Scientist: The site on the Micrococcales alkaline shock family protein YloU mixes exposed strand backbone, a tyrosine, prolines and arginines. How does one minibinder accommodate greasy, polar and charged groups so close together?

The target sequence is: MATTGKDPPLEVTEADTVAAAVLGCAGVARMHAGGIPPVATYLPGRRVAGVRLTDSAIEVAVVARPGVRVPTLDTEVRAALAPLARGRAVDVHVADIDMEG

The starting binder is: MSEKELKALAKIFYFLMDRGLMKEHNGGYVPLPAKSLKEARAMIVFDEVIEKNEKDAMSRVLELYEEIEGVSEKELEEALKLLENYLKR

Co-folded model of the target and the binder:
């Protein structure tokens, strides 16, 4: 049977799903790539920036778009992650604000 | 990356796992907060090397990690210096 070409040989991880949800937020420029400690998930074959999952929490780190107020972005990201939280805490880190263009 | 650089990366991964600073969660590995400058340095070096080599490095590290039985302070320092030099290139 022909597949759509969207059936990858590797499963989409929860970290990938979280990153996609966050990147869908209008106020998010990108996932935050660094930090001390890094907020990241290391997988065979890739690194998911800005996502750290534990049994008790979803942590994300983002760079805000220019002109976006941090409380507004925080609310937007939390709303996007609410369906994924499954009783875990949601920790949103706005690590930087992108440069105005 | 050379085999020597990959072995160094695996030693850093071992150090982080042994100290409870890297934890497996659902087939992925996540860093946890460091308590010292050496631990923070190791995390940063690890993260930056993986970022530059996303396709291959983590898979090789996991294979090599299983063969490591311990990492001395001297071995850790040597691994960190090697990879910090690699990152400068």
């Amino acid at each position: 049977m022909a597949t759509t070409g969207k059936d990858p040989p590797l499963e989409v991880t929860e970290a990938d799903t979280v990153a996609a949800a966050v990147l869908g937020c209008a106020g998010v420029a990108r996932m935050h790539a660094g930090g001390i400690p890094p907020v990241a998930t290391y997988l065979p074959g890739r690194r998911v920036a800005g996502v750290r999952l534990t049994d008790s929490a979803i942590e994300v780190a983002v760079v805000a778009r220019p002109g976006v107020r941090v409380p507004t972005l925080d609310t937007e990201v939390r709303a996007a992650l609410a369906p994924l939280a499954r009783g875990r805490a949601v920790d949103v880190h706005v690590a930087d604000i992108d440069m105005e263009g | 990356m050379s085999e020597k650089e990959l072995k160094a990366l695996a030693k850093i991964f071992y150090f982080l796992m042994d100290r409870g600073l890297m934890k497996e969660h659902n087939g992925g590995y996540v860093p946890l907060p460091a308590k010292s400058l050496k631990e923070a340095r190791a995390m940063i070096v690890f993260d930056e090397v993986i970022e530059k080599n996303e396709k291959d490095a983590m898979s090789r590290v996991l294979e090599l990690y299983e063969e490591i039985e311990g990492v001395s302070e001297k071995e850790l320092e040597e691994a960190l210096k090697l990879l910090e030099n690699y990152l400068k290139r």

Colleague: Every structure and effect here is predicted, and none comes from measurement. Each round makes substitutions in the parent, the best binder so far, and is compared with it.

Scientist: The first round pairs M43Q with D56F. M43, in helix 2, rests on target P37 and P38, while loop residue D56 has no stable target contact.

Colleague: Predicted binding is improved, and both substitutions enter the parent. Q43 only grazes the prolines and F56 finds no steady partner, so the contacts don't explain the gain.

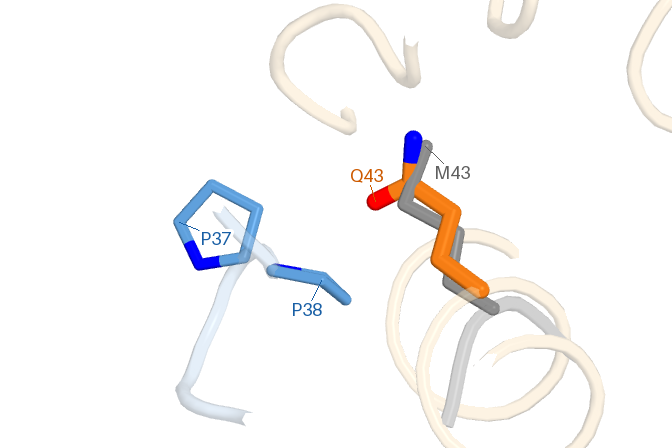
M43Q beside target P37 and P38, with the old side chain gray, the new one orange and target residues blue. The close-ups each come from a single predicted structure, whose polar contacts are dashed; a bond that most other predictions lack is treated as absent in the text.

Scientist: What about V30S with I50F? V30, in strand 2, lies against target T41 and R52, and I50, in helix 2, against Y42 and R47.

Colleague: Predicted binding is greatly reduced. S30 keeps target R52 but trades T41 packing for a hydrogen bond to the A40 backbone, while F50 adds R46. Lost packing or a crowding ring could be responsible.

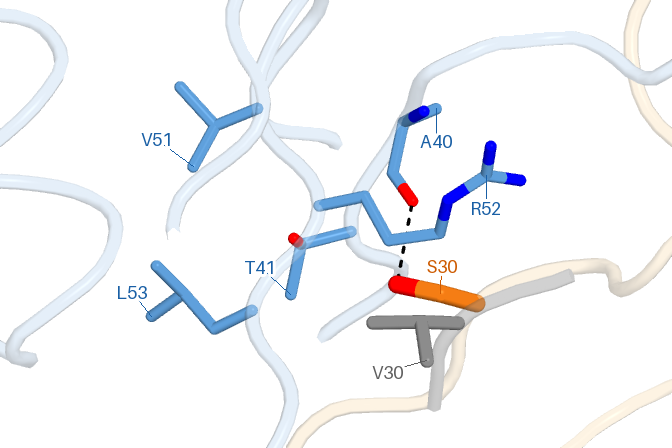
V30S near target A40, T41 and R52.

Scientist: D47, in helix 2, touches target P38, hydrogen-bonds to Y42 and forms a salt bridge with R47. What does D47E do?

Colleague: It leaves predicted binding essentially unchanged, and D47 stays. Glutamate keeps those contacts, suggesting that either acid fits. Additional salt bridges from binder E51 and E54 to target R47 bring no evident benefit.

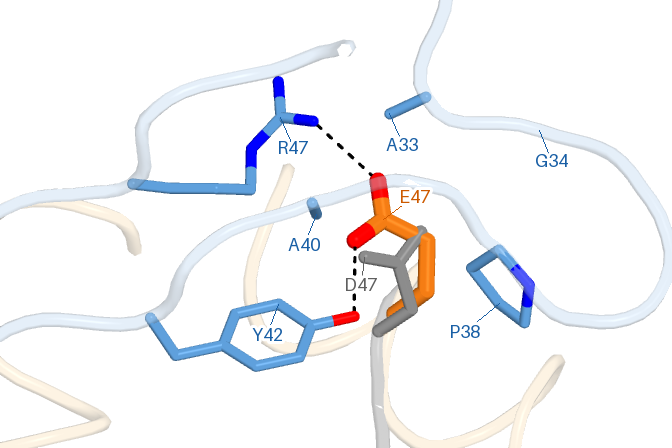
D47E with target P38, Y42 and R47.

Scientist: Next come G28I and E54Q. G28, in strand 2, skims target T41, Y42 and L43. Loop residue E54 pairs backbones with target R46 and leans on R47.

Colleague: There is a large reduction in predicted binding. Q54 retains its contacts and bonds to the target R47 backbone. I28 presses on target T41 and L43, while binder H25 loses L53, T54 and D55. Bulk replacing glycine may displace the binder's strands, though neither substitution is isolated.

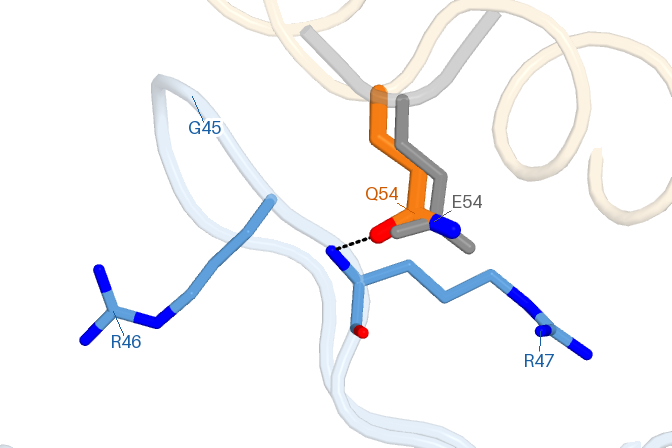
E54Q alongside target G45, R46 and R47.

Scientist: And G27V with E51Y? G27, in a loop, brushes target L43 and P44, and E51, in helix 2, rests on R47.

Colleague: Predicted binding is reduced. V27 makes only glancing contacts and Y51 still meets target R47. Losing glycine's flexibility or an acid near arginine might matter, but the contacts don't settle it.

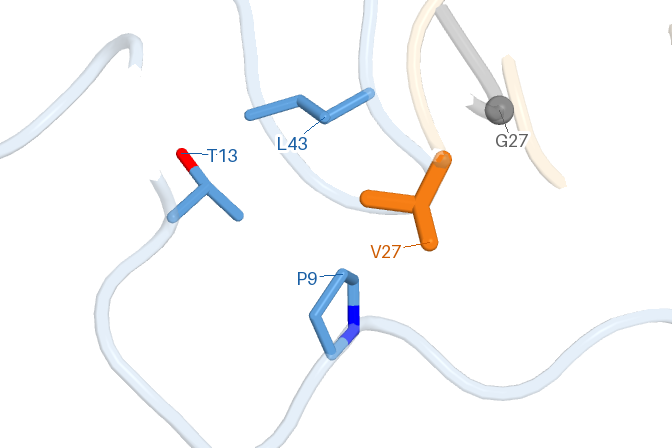
G27V near target P9, T13 and L43.

Scientist: G28D alters the glycine by target T41 again, now with I44V in helix 2, where isoleucine meets target I36.

Colleague: This pair reduces predicted binding. D28 hydrogen-bonds to target T13 and touches T41, while the shorter V44 hardly reaches I36. The cost could come from thinner hydrophobic packing or from replacing glycine.

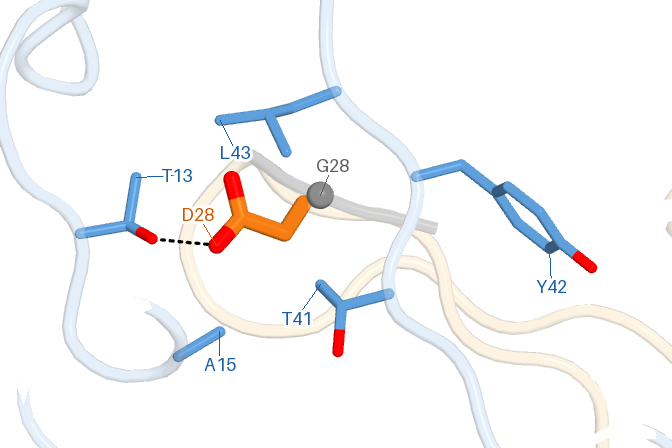
G28D with target T13 and T41.

Scientist: What if D47N removes the charge facing target Y42 and R47?

Colleague: Predicted binding is reduced. N47 hydrogen-bonds to both, and to the target A33 backbone, but cannot form the salt bridge. Since glutamate is tolerated, charge at this position probably matters, even with binder E51 and E54 now bridging to that arginine.

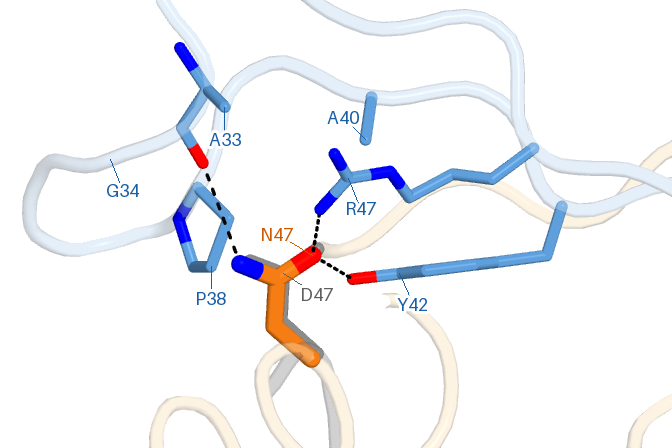
D47N among target A33, Y42 and R47.

Scientist: Loop residue P33 has only a faint contact with target P37. How does P33I fare?

Colleague: Predicted binding is about the same, so the parent keeps proline. I33 sits more fully against target P37, but that extra packing apparently adds little.

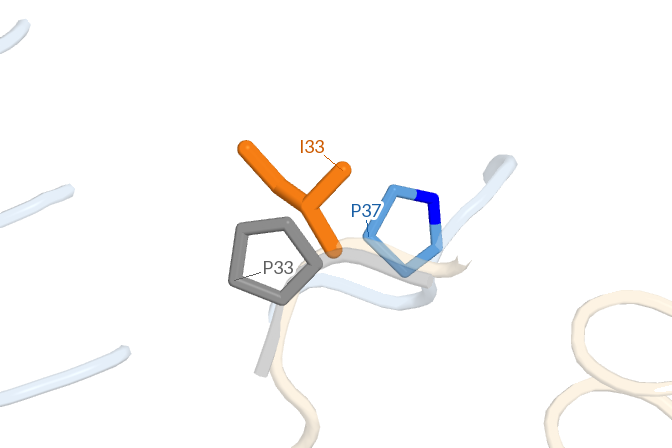
P33I next to target P37.

Scientist: E54V changes only the loop residue that holds the target R46 backbone and touches R47.

Colleague: Predicted binding is sharply reduced, and no reliable bound arrangement emerges, so there are no new contacts to read. Valine branches close to the backbone and may disfavor the loop shape needed for pairing. It also removes a charge.

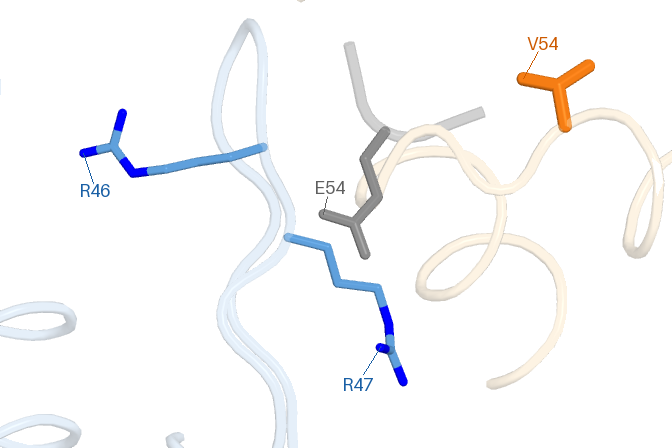
E54V, laid onto the parent's pose, beside target R46 and R47.

Scientist: P31, in strand 2, nestles against target P38 and Y42, and its backbone hydrogen-bonds to R52. What happens with P31N?

Colleague: It improves predicted binding and becomes the parent. N31 keeps the bond to target R52, touches P37, and adds hydrogen bonds to Y42 and the P38 backbone. Binder I44 also reaches P38. The amide probably satisfies polar groups that proline could only cover.

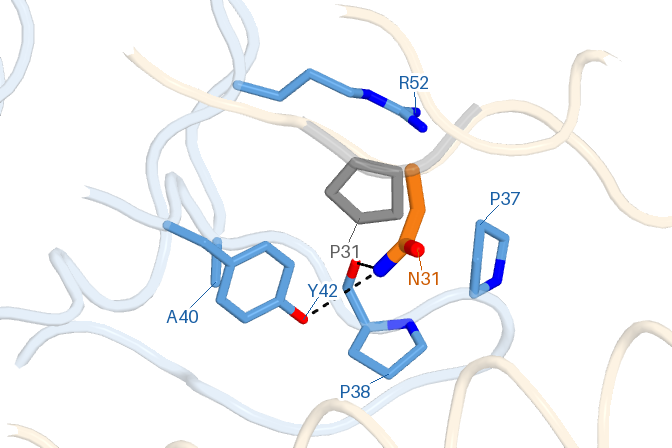
P31N amid target P37, P38, Y42 and R52.

Scientist: How about M58I? That helix 3 methionine spans target Y42, L43 and P44.

Colleague: Predicted binding is reduced, although I58 touches the same residues. The contacts offer no explanation, but flexible methionine may fit this surface more closely than branched isoleucine.

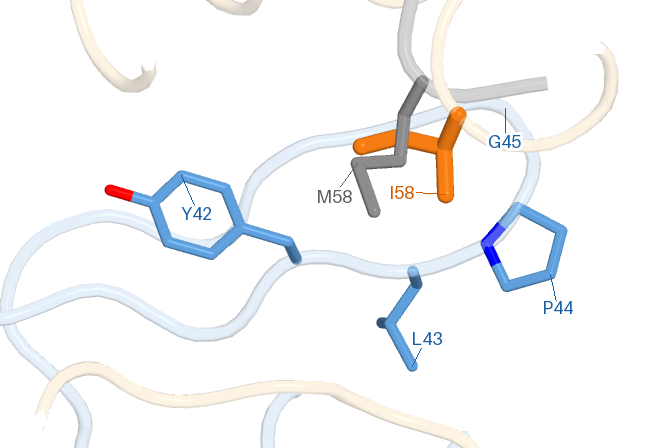
M58I against target Y42, L43 and P44.

Scientist: L32W replaces a loop leucine that just grazes target P37 and R52.

Colleague: Predicted binding is improved, and W32 is carried forward. It lies against target R52 and T54, where its broad ring plausibly covers surface that leucine cannot reach. Aromatic faces often pair well with arginine.

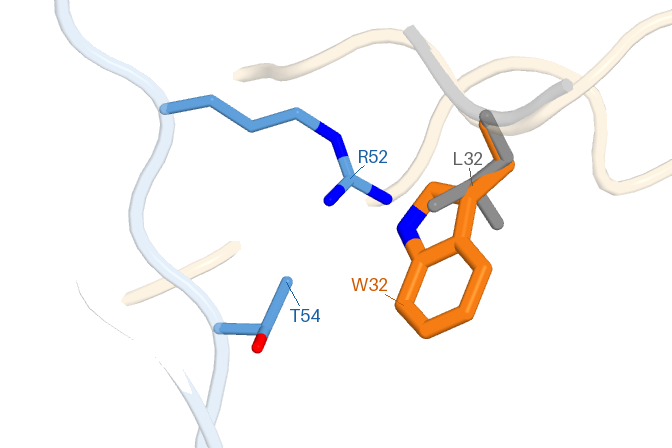
L32W by target R52 and T54.

Scientist: And V30L, enlarging the strand residue on target T41 and R52?

Colleague: That reduces predicted binding. L30 keeps both partners, so the cause is not obvious. Valine's compact shape and preference for strands may suit this position better.

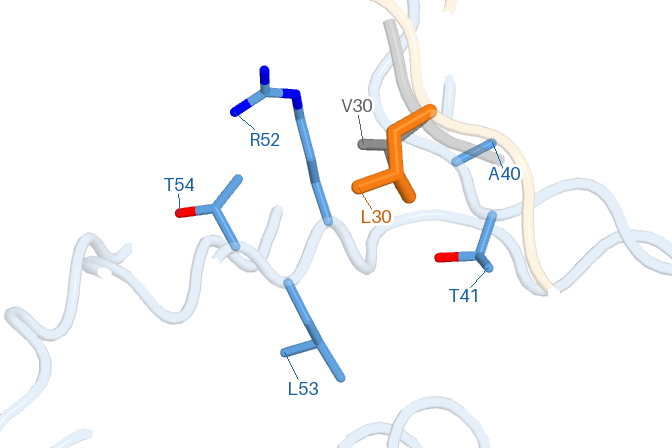
V30L facing target T41 and R52.

Scientist: Binder A40, in helix 2, lightly touches target I36. What does A40P do?

Colleague: Predicted binding is reduced. The contact stays faint, so the likelier cause is within the binder, since proline lacks a backbone NH and can strain a helix.

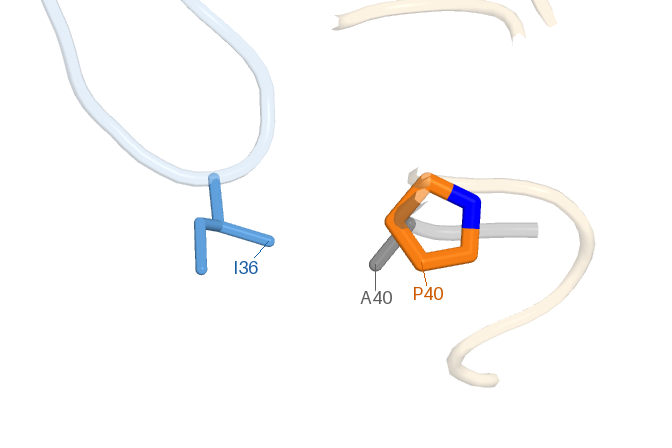
Binder substitution A40P near target I36.

Scientist: N31H replaces the asparagine bonded to target Y42 and the P38 backbone.

Colleague: Predicted binding holds roughly steady, and N31 remains. H31 rests on target P38 without bonding to it, but keeps the hydrogen bonds to Y42 and R52. The Y42 bond, which proline lacks, may be what asparagine and histidine usefully share.

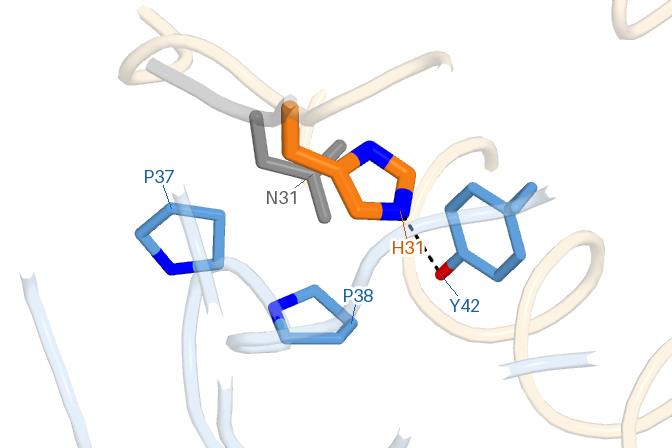
N31H with target P37, P38 and Y42.

Scientist: What about I50M, where isoleucine contacts target Y42 and R47?

Colleague: There is little change in predicted binding, so I50 stays. M50 keeps only target Y42, suggesting that packing on R47 from here is dispensable.

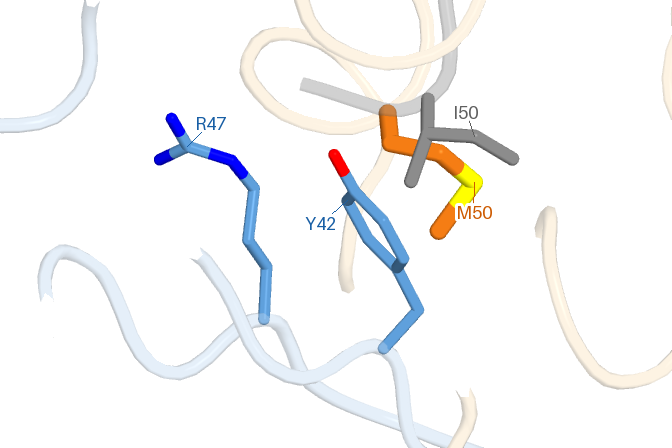
I50M beside target Y42 and R47.

Scientist: F46A comes with M58E. F46, in helix 2, sits on target Y42, and M58 covers Y42, L43 and P44.

Colleague: Predicted binding is greatly reduced. A46 has no stable contact, E58 only hydrogen-bonds to the target G45 backbone, and binder E54 loses its backbone pairing. Stripping hydrophobic cover from the tyrosine is a likely cause, though each substitution's share is unknown.

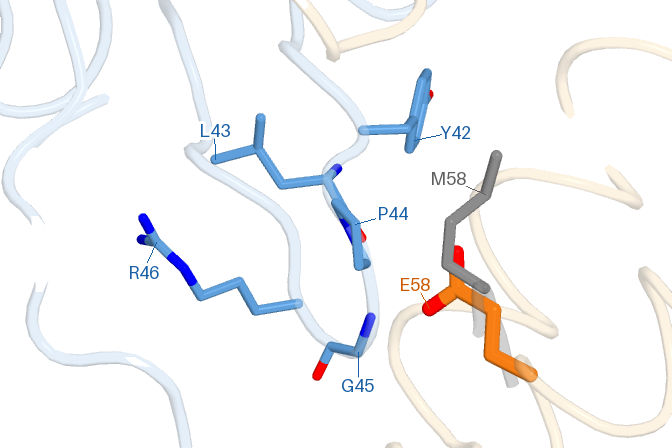
M58E near target Y42, L43, P44 and G45.

Scientist: And W32E with Q43M? W32 lies on target R52 and T54, while Q43 brushes P37 and P38.

Colleague: Together they reduce predicted binding. E32 forms a salt bridge with target R52, M43 only skims the prolines, and binder N31 loses its P37 contact and Y42 bond. A charge pair may not replace the ring's packing, but the two substitutions aren't separated.

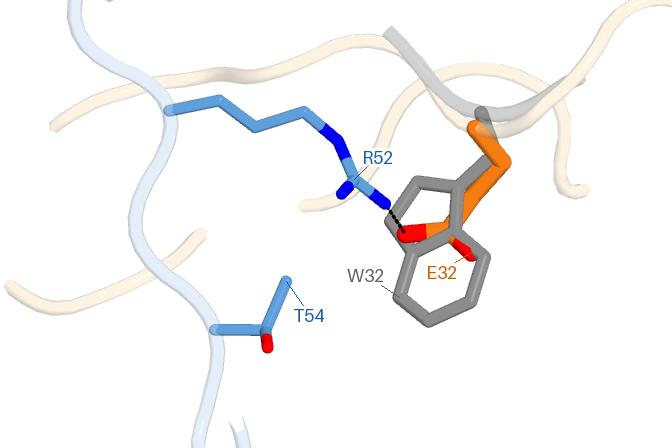
W32E with target R52 and T54.

Scientist: Which design comes out best overall?

Colleague: The one carrying P31N, L32W, M43Q and D56F, whose predicted binding is greatly improved over the start.

Its sequence is: MSEKELKALAKIFYFLMDRGLMKEHNGGYVNWPAKSLKEARAQIVFDEVIEKNEKFAMSRVLELYEEIEGVSEKELEEALKLLENYLKR

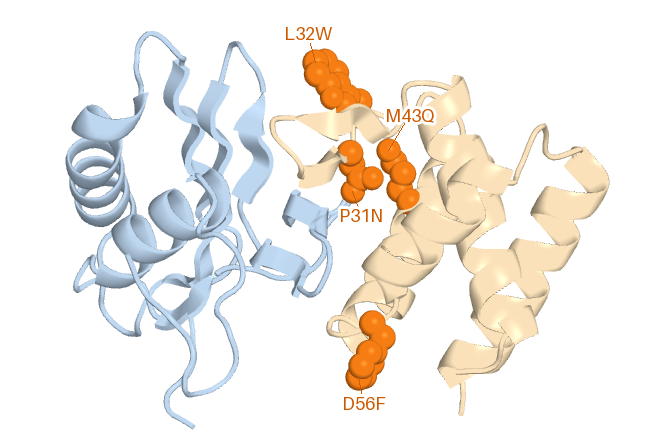
The final complex, with the target pale blue, the binder pale orange and side chains that differ from the start as orange spheres.

Scientist: So what does this target want from a binder?

Colleague: The predictions favor surrounding target Y42 with hydrophobic side chains at binder M22, F46, I50 and M58, with methionine tolerated at 50 and preferred to isoleucine at 58. They also favor hydrogen bonds to that tyrosine from asparagine or histidine at 31 and from an acid at 47, which pairs with target R47 too.

Backbone bonds from binder Y29 to target Y42, and from binder E54 to target R46, align the chains in the model. Nearby, valine at 30 and tryptophan at 32 are favored against target R52, while binder I44 covers I36 and P38, and H25 meets L53 through D55.

The predictions argue against neutralizing 47, valine at 54, leucine at 30 and proline at 40. Replacing the glycines at 27 and 28 also looks risky, though that evidence comes only from paired substitutions. A new hydrogen bond or salt bridge is no guarantee of better predicted binding, especially when packing is lost with it.